User: The target is a glutaredoxin-like protein.

Target sequence: MSNHVTLYTTTWCPFCQRLTKALDRTNTPYTNIDVEQDLDAAAWVESVNDGNRVVPTVKYSDGTHATNPPASEVRRKLEELSS

Starting antibody Fv, numbered sequentially along each chain: VH: EVQLVQSGAEVKKPGESLKISCKGSGYTSPYSSTGWVRQMPGEGLEWLGIIFFEIEFIKYSPSFQGQVTISVDKSINTAYLHWSSLKASDTAMYFCARLRQPSPGMPGYNFGLLPWGQGTLVTVSS VL: EIQMTQSPSTLSASVGDRVTITCRASQSIYNDLAWYQQKPGKAPKLLIYKASTLESGVPSRFSASGSGTEFTLTISGLQPDDFATYYCQQSYKGEYAFGQGTKVEIK

Predicted complex (target, then binder):
């Protein structure tokens, strides 16, 4: 089953927890990657954030990304990608 | 340019409470933060913890958990370090600093600390 | 909790010398390492971030390298203004612990 939304997170980050809680409440599907356990993920996050390991960062199946987006933006993008 | 201005030097007795402040000039971003650093007389720098303003998230150094309270008043762009009951061993210089931002709208987590406040000397003696 | 160990604690040197300070982390911190210079009574000054990137306005005689667990700061051609205490700081996992410092003194 394809997943349109990948979240790059850490376990300690409160912005990550805020986003995942909001997405979980609406049953929004996503894959979660912990950048502290995945060097390639950390490098990609840095590459799209001016060398800064910013979390949460979201990658979409169309190759676009967003840094610390609100859950409403993620849901809107997912609807766009699912149609 | 953001500047951090700390409250003035304090002379206190053991058991007294104290709250020192760190005021930022200019407008805060959603990613604005303030960390606190202690330097005891003749000693090195010690990380106390950090607060992220928008979400009011605080992460203390494990060594200082429960010893101090970090807080923020977002309306006046000011972070605080608070002791409910000072000890002589709290005598130190206290600095505030902000995580350096790589650009105006982007947070910095691994770009070091810049800017720094000028320091607040706290002296606790009987 | 990630511990940072600097060596040496004190270093005596002359103007013109090349000096090297080492910082070791108790676990990998990738390149999440900064270096600061501090003079008595002053706030620390950021020199290097991301292990090797020189902050704007810092003289080119300062350089740094390393990744993972071992990091170095090098001053090539020490100047009178460089006699100070130097600190490393890790910024991994939302922890911002400092090394214990290295005092660079005039010989």

All structures and binding changes here are computed predictions, not observations.

The first step is VH Tyr31Val / VL Asp32Asn. What happens?

Expert: Predicted binding is unchanged, so the start remains the running best. VH position 31 trades target Asn68 for Phe15, while VL position 32, now uncharged, loses its salt bridge to target Arg53. New contacts from VH Pro107 and Tyr109 may compensate.

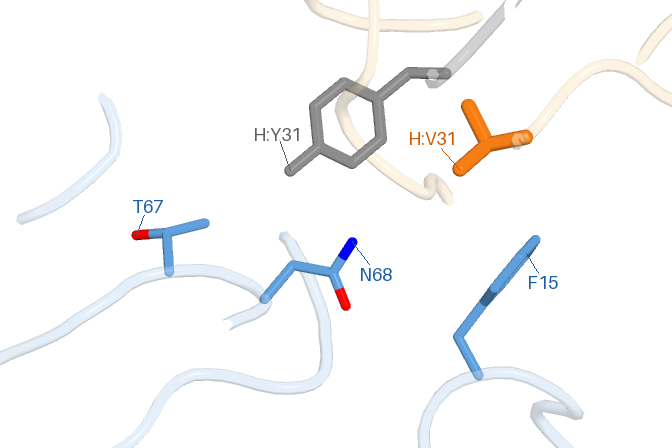
VH Tyr31Val near target Phe15, Thr67 and Asn68, with the old side chain gray, the new one orange and target residues blue. These views use one predicted model apiece and draw its polar contacts as dashes; the text counts only contacts that most of the models share.

User: What about VH Ile55Leu / VL Lys93Arg?

Expert: The predicted effect is neutral, and neither is kept. Both preserve the side chain's character: leucine, like isoleucine, lies against target Pro14, Phe15 and Arg18, and arginine stays beside target Glu36, adding a backbone hydrogen bond.

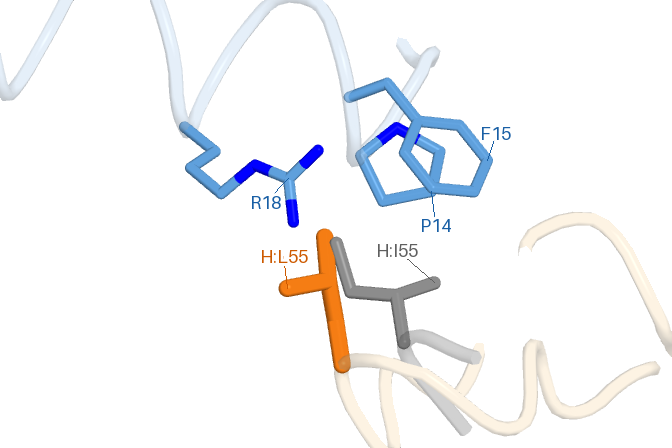
VH Ile55Leu with target Pro14, Phe15 and Arg18.

User: And VH Ser29Asp?

Expert: Predicted binding stays level, so serine remains. Neither residue in this CDR-H1 position makes lasting contact with the target.

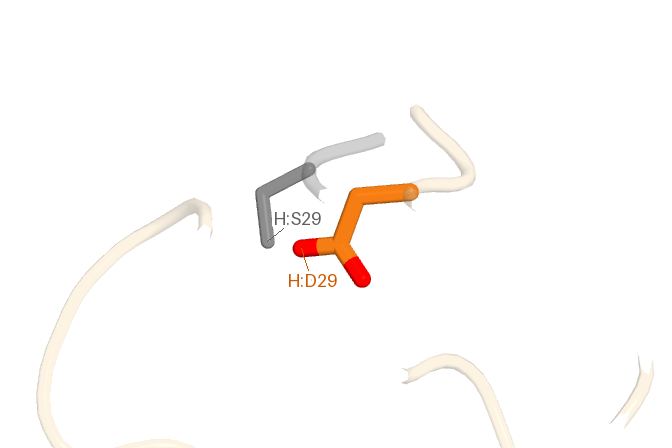
VH Ser29Asp, with no target residue close enough to draw.

User: What does VH Pro102His do?

Expert: It matches the running best in silico and is set aside. In CDR-H3, proline grazes target Asn52, and histidine merely extends that glancing contact to Asn49 and Asp50. VH Pro107 meanwhile leaves target Val54.

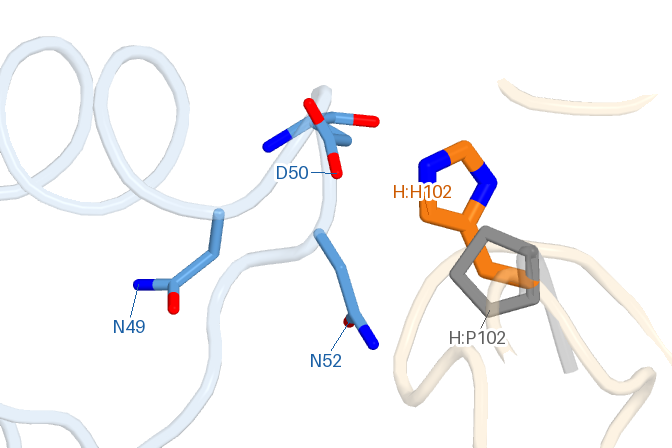
VH Pro102His with target Asn49, Asp50 and Asn52.

User: Next is VH Lys59Tyr / VH Asn110Trp.

Expert: Predicted binding is unchanged, and the pair is dropped. Both aromatics settle against target Trp12, with tyrosine also hydrogen bonding to its backbone, where the old residues only brushed the target. However, VL Asp32 ends up near target Glu36, and repulsion between these acids may offset the gain.

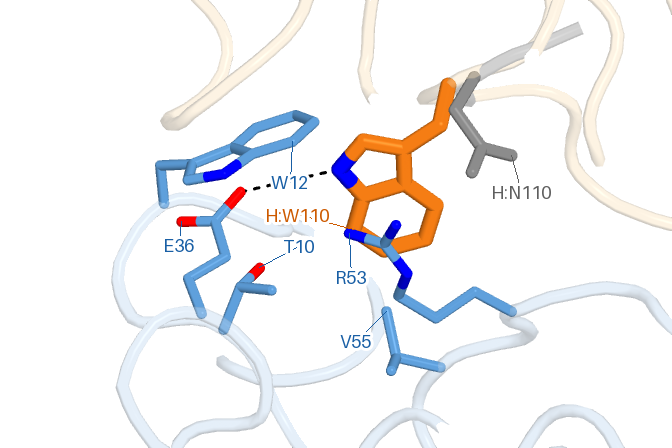
VH Asn110Trp near target Trp12, Glu36 and Arg53, with the old binder laid onto the new pose.

User: How does VH Phe57His / VL Lys93Arg fare?

Expert: The predicted effect is neutral, so the start stands. Histidine preserves the ring contact with target Pro14, while arginine reaches target Thr11 and Trp12 and forms a salt bridge with Glu36. The pose shifts, though, separating VL Asp32 from target Arg53 and VL Tyr92 from target Glu36.

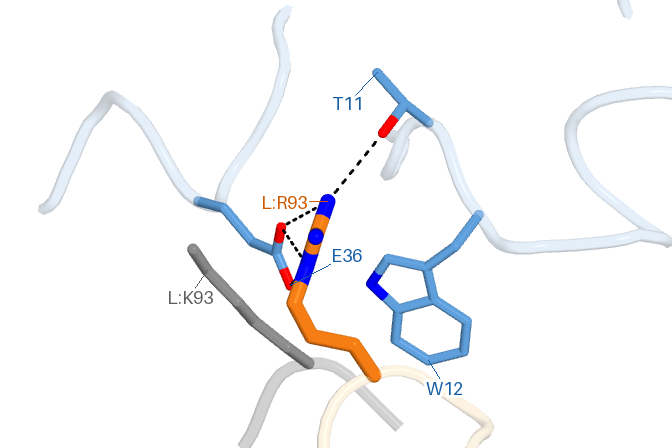
VL Lys93Arg with target Thr11, Trp12 and Glu36.

User: And VH Phe57Leu / VL Lys93Pro?

Expert: Predicted binding is sharply reduced, and both are discarded. No reliable binding arrangement emerges, so the new contacts are unknown. Removing the ring beside target Pro14 could be responsible, as could replacing the lysine beside target Glu36 with a proline that constrains CDR-L3.

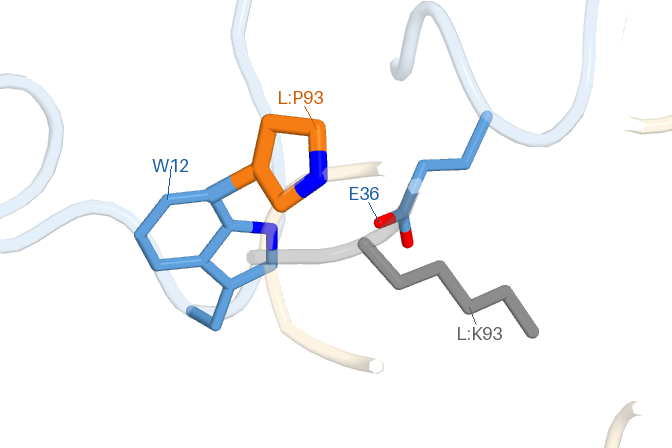
VL Lys93Pro with target Trp12 and Glu36.

User: What comes of VH Gly108Val?

Expert: It outperforms the start by a wide margin in silico and becomes the running best. Glycine had no stable target contact, and valine only skims target Asn52 and Val54, but neighboring VH Pro107 gains target Phe15 and Asn68. Branched valine may restrict CDR-H3 to a shape that fits this surface.

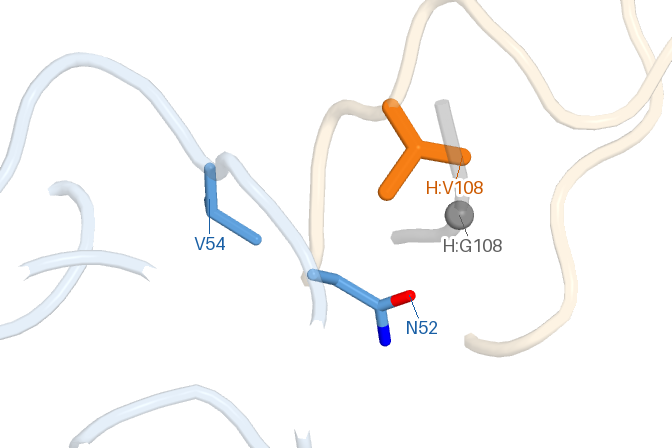
VH Gly108Val with target Asn52 and Val54.

User: From there, VH Ile55Phe / VL Asn31Tyr?

Expert: Predicted binding is improved, and both join the running best. Phenylalanine keeps target Pro14 and Arg18 but releases Phe15. VL position 31 exchanges a hydrogen bond to target Arg53 for packing and hydrogen bonding with Glu46.

CDR-H3 also resettles. The backbones of VH Gly105 and Pro107 bond to target Asn68 and the Val55 backbone, respectively, while VH Tyr109 loses its bond to that backbone. Neither change can be credited alone.

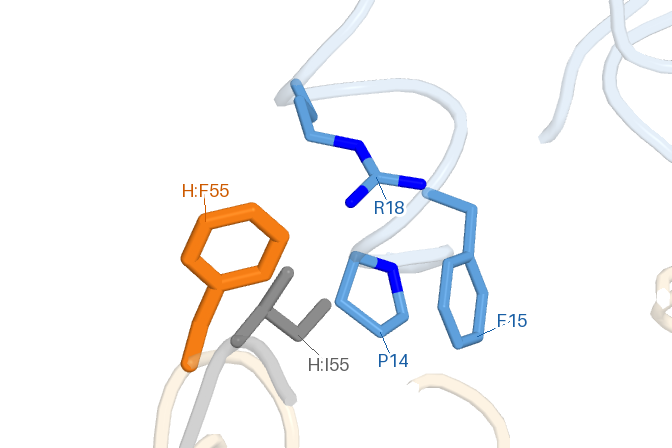
VH Ile55Phe with target Pro14, Phe15 and Arg18.

User: What about VH Phe55Tyr / VH Phe57Asp?

Expert: The predicted effect is strongly negative, so both phenylalanines stay. They had rested against target Pro14, and the variant cannot be placed with confidence. Putting a charged aspartate by that nonpolar ring is a plausible cause, though tyrosine's hydroxyl could contribute.

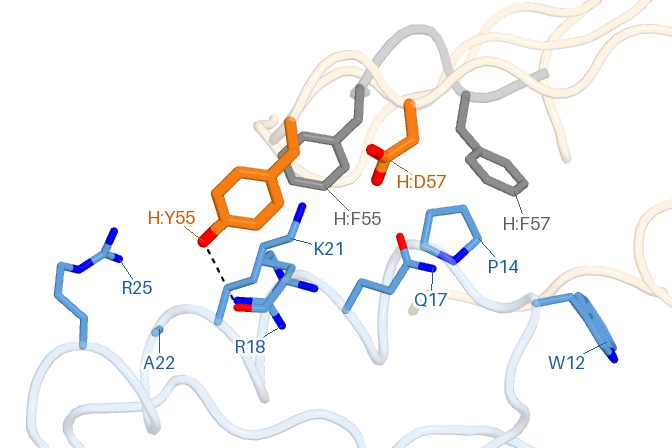
VH Phe55Tyr / VH Phe57Asp near target Trp12, Pro14, Gln17 and Arg18.

User: And VH Pro30Val / VL Lys50Ser?

Expert: This pair underperforms badly in silico and is dropped, yielding no dependable complex. Lysine had hydrogen bonded to target Asn52 and the Gly51 backbone, which short serine probably cannot reach. Proline only grazed target Phe15 but may shape CDR-H1, so either loss could matter.

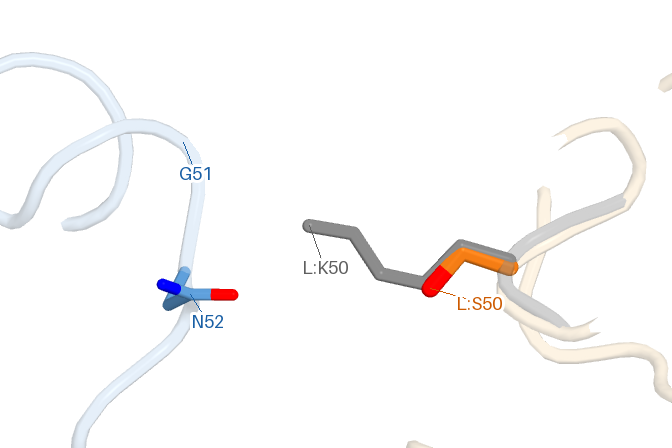
VL Lys50Ser with target Gly51 and Asn52, the variant laid onto the earlier design's pose.

User: How about VH Phe55Val / VH Pro107Leu?

Expert: Predicted binding holds steady, and the running best stands. Valine touches target Pro14 and Arg18 and regains Phe15. Leucine retains target Phe15 and the backbone bond with Val55, although both it and VH Gly105 lose target Asn68. Both sites seem to tolerate other nonpolar residues.

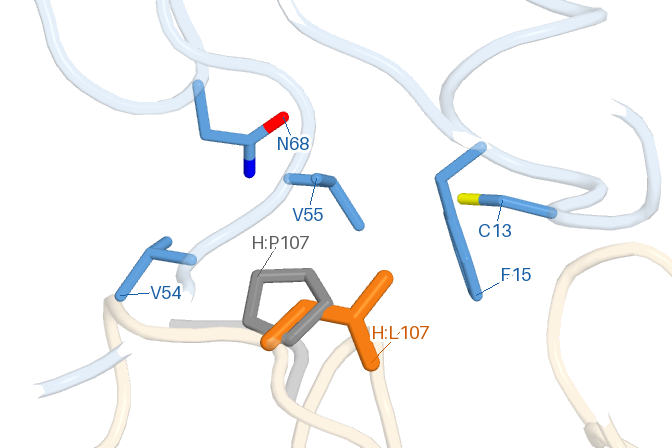
VH Pro107Leu with target Phe15, Val54, Val55 and Asn68.

User: What does VH Gly105Ala do?

Expert: Predicted binding is reduced, so glycine stays. The backbone hydrogen bond to target Asn68 fades to a faint contact, and VH Pro107 loses its bond with target Val55. The added methyl may disfavor a loop shape that glycine allows.

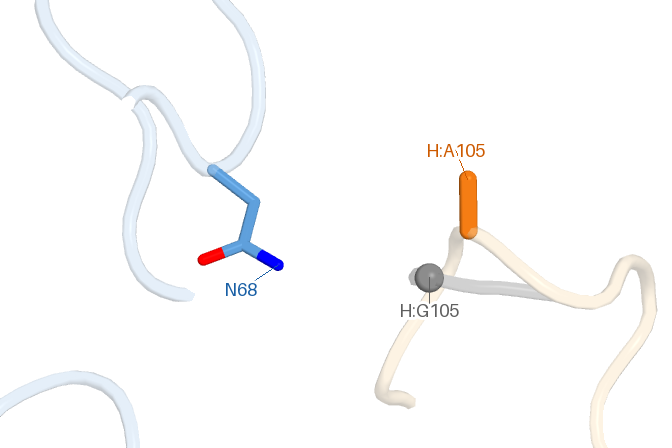
VH Gly105Ala with target Asn68.

User: Next, VH Tyr109Phe / VL Tyr30Leu.

Expert: The predicted effect is positive, making this the running best. The VH ring keeps target Trp12 and Cys13 and swaps Val55 for Phe15. VL position 30 leaves target Ala42, Arg53 and a hydrogen bond with Glu46 to meet Leu39. Better matching of nonpolar surfaces may outweigh the lost hydrogen bonds, including those from CDR-L3 to target Glu36, but the two changes' shares are unknown.

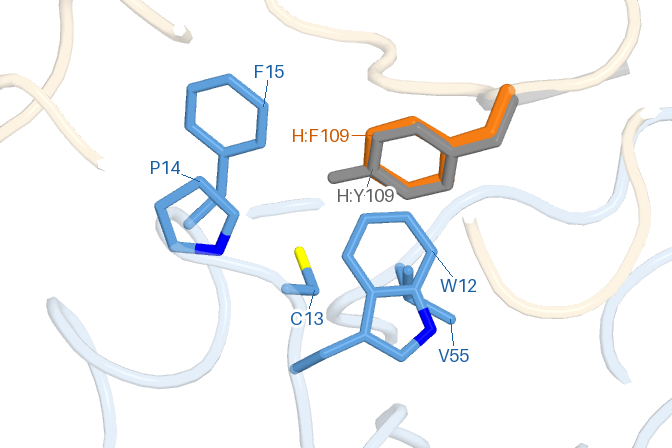
VH Tyr109Phe with target Trp12, Cys13, Phe15 and Val55.

User: And VL Gly94Thr?

Expert: It falls far below the running best in silico and is discarded. Threonine presses against target Trp12, which glycine only brushed, but VH Lys59 loses that tryptophan and VH Pro107 loses its bond with target Val55. The extra bulk probably disturbs the surrounding fit.

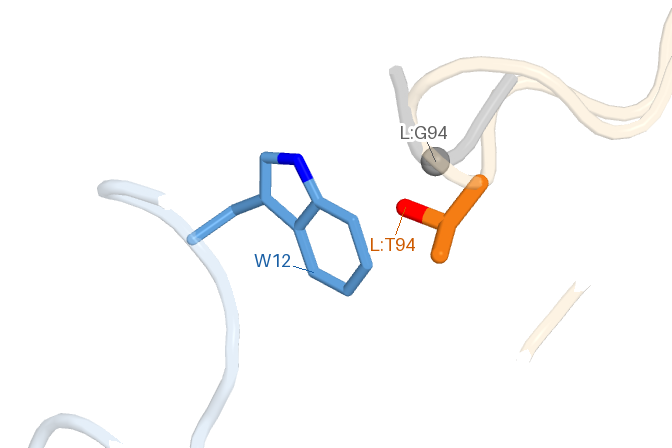
VL Gly94Thr with target Trp12.

User: What about reverting with VL Tyr31Asn?

Expert: Predicted binding is unchanged, so tyrosine stays. Asparagine gives up target Glu46 and recovers the hydrogen bond to Arg53. In this background, either partner appears to serve.

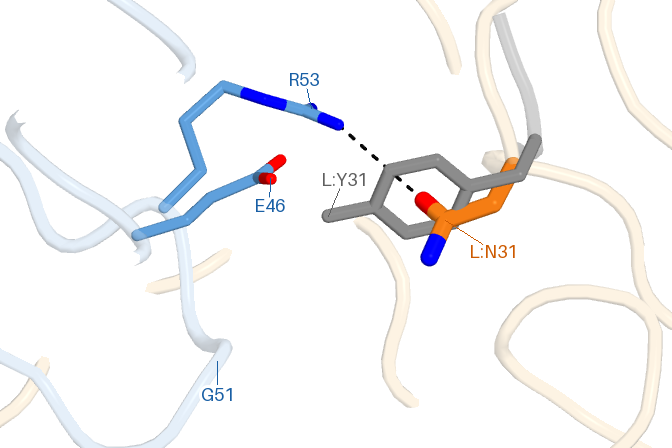
VL Tyr31Asn with target Glu46, Gly51 and Arg53.

User: Which design is best overall, and what does this target want?

Expert: The best carries VH Ile55Phe / VH Gly108Val / VH Tyr109Phe / VL Tyr30Leu / VL Asn31Tyr. It far outperforms the start in silico, with a confidently modelled interface.

Final sequence: VH: EVQLVQSGAEVKKPGESLKISCKGSGYTSPYSSTGWVRQMPGEGLEWLGIIFFEFEFIKYSPSFQGQVTISVDKSINTAYLHWSSLKASDTAMYFCARLRQPSPGMPVFNFGLLPWGQGTLVTVSS VL: EIQMTQSPSTLSASVGDRVTITCRASQSILYDLAWYQQKPGKAPKLLIYKASTLESGVPSRFSASGSGTEFTLTISGLQPDDFATYYCQQSYKGEYAFGQGTKVEIK

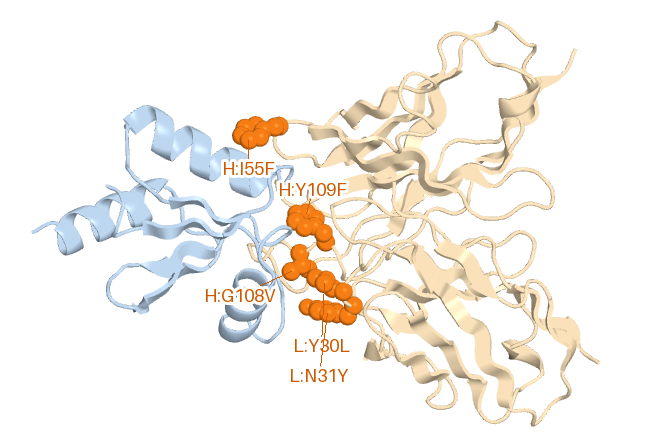
The final complex, with the target pale blue, the binder pale orange and side chains that differ from the start as orange spheres.

The predictions favor nonpolar cover for target Trp12, Cys13, Pro14 and Phe15, supplied by VH Phe52, Phe57, Pro107 and Phe109. VH position 55 accepts several hydrophobic residues beside target Arg18, and VL Leu30 suits target Leu39. In CDR-H3, valine at VH 108 gives the clearest single gain, while glycine at VH 105 appears to support backbone bonds to target Asn68 and Val55.

Polar partners complete the modelled interface: VH Glu54 with target Arg18, VL Asp32 with target Arg53, VL Lys50 with target Asn52, and VL Tyr31 with target Glu46, though asparagine there does as well.

The predictions argue against enlarging VH Gly105 or VL Gly94. Less certainly, since these changes came in pairs, they discourage removing the ring at VH 57, adding a hydroxyl to VH Phe55, replacing VH Pro30, shortening VL Lys50 or placing proline at VL 93.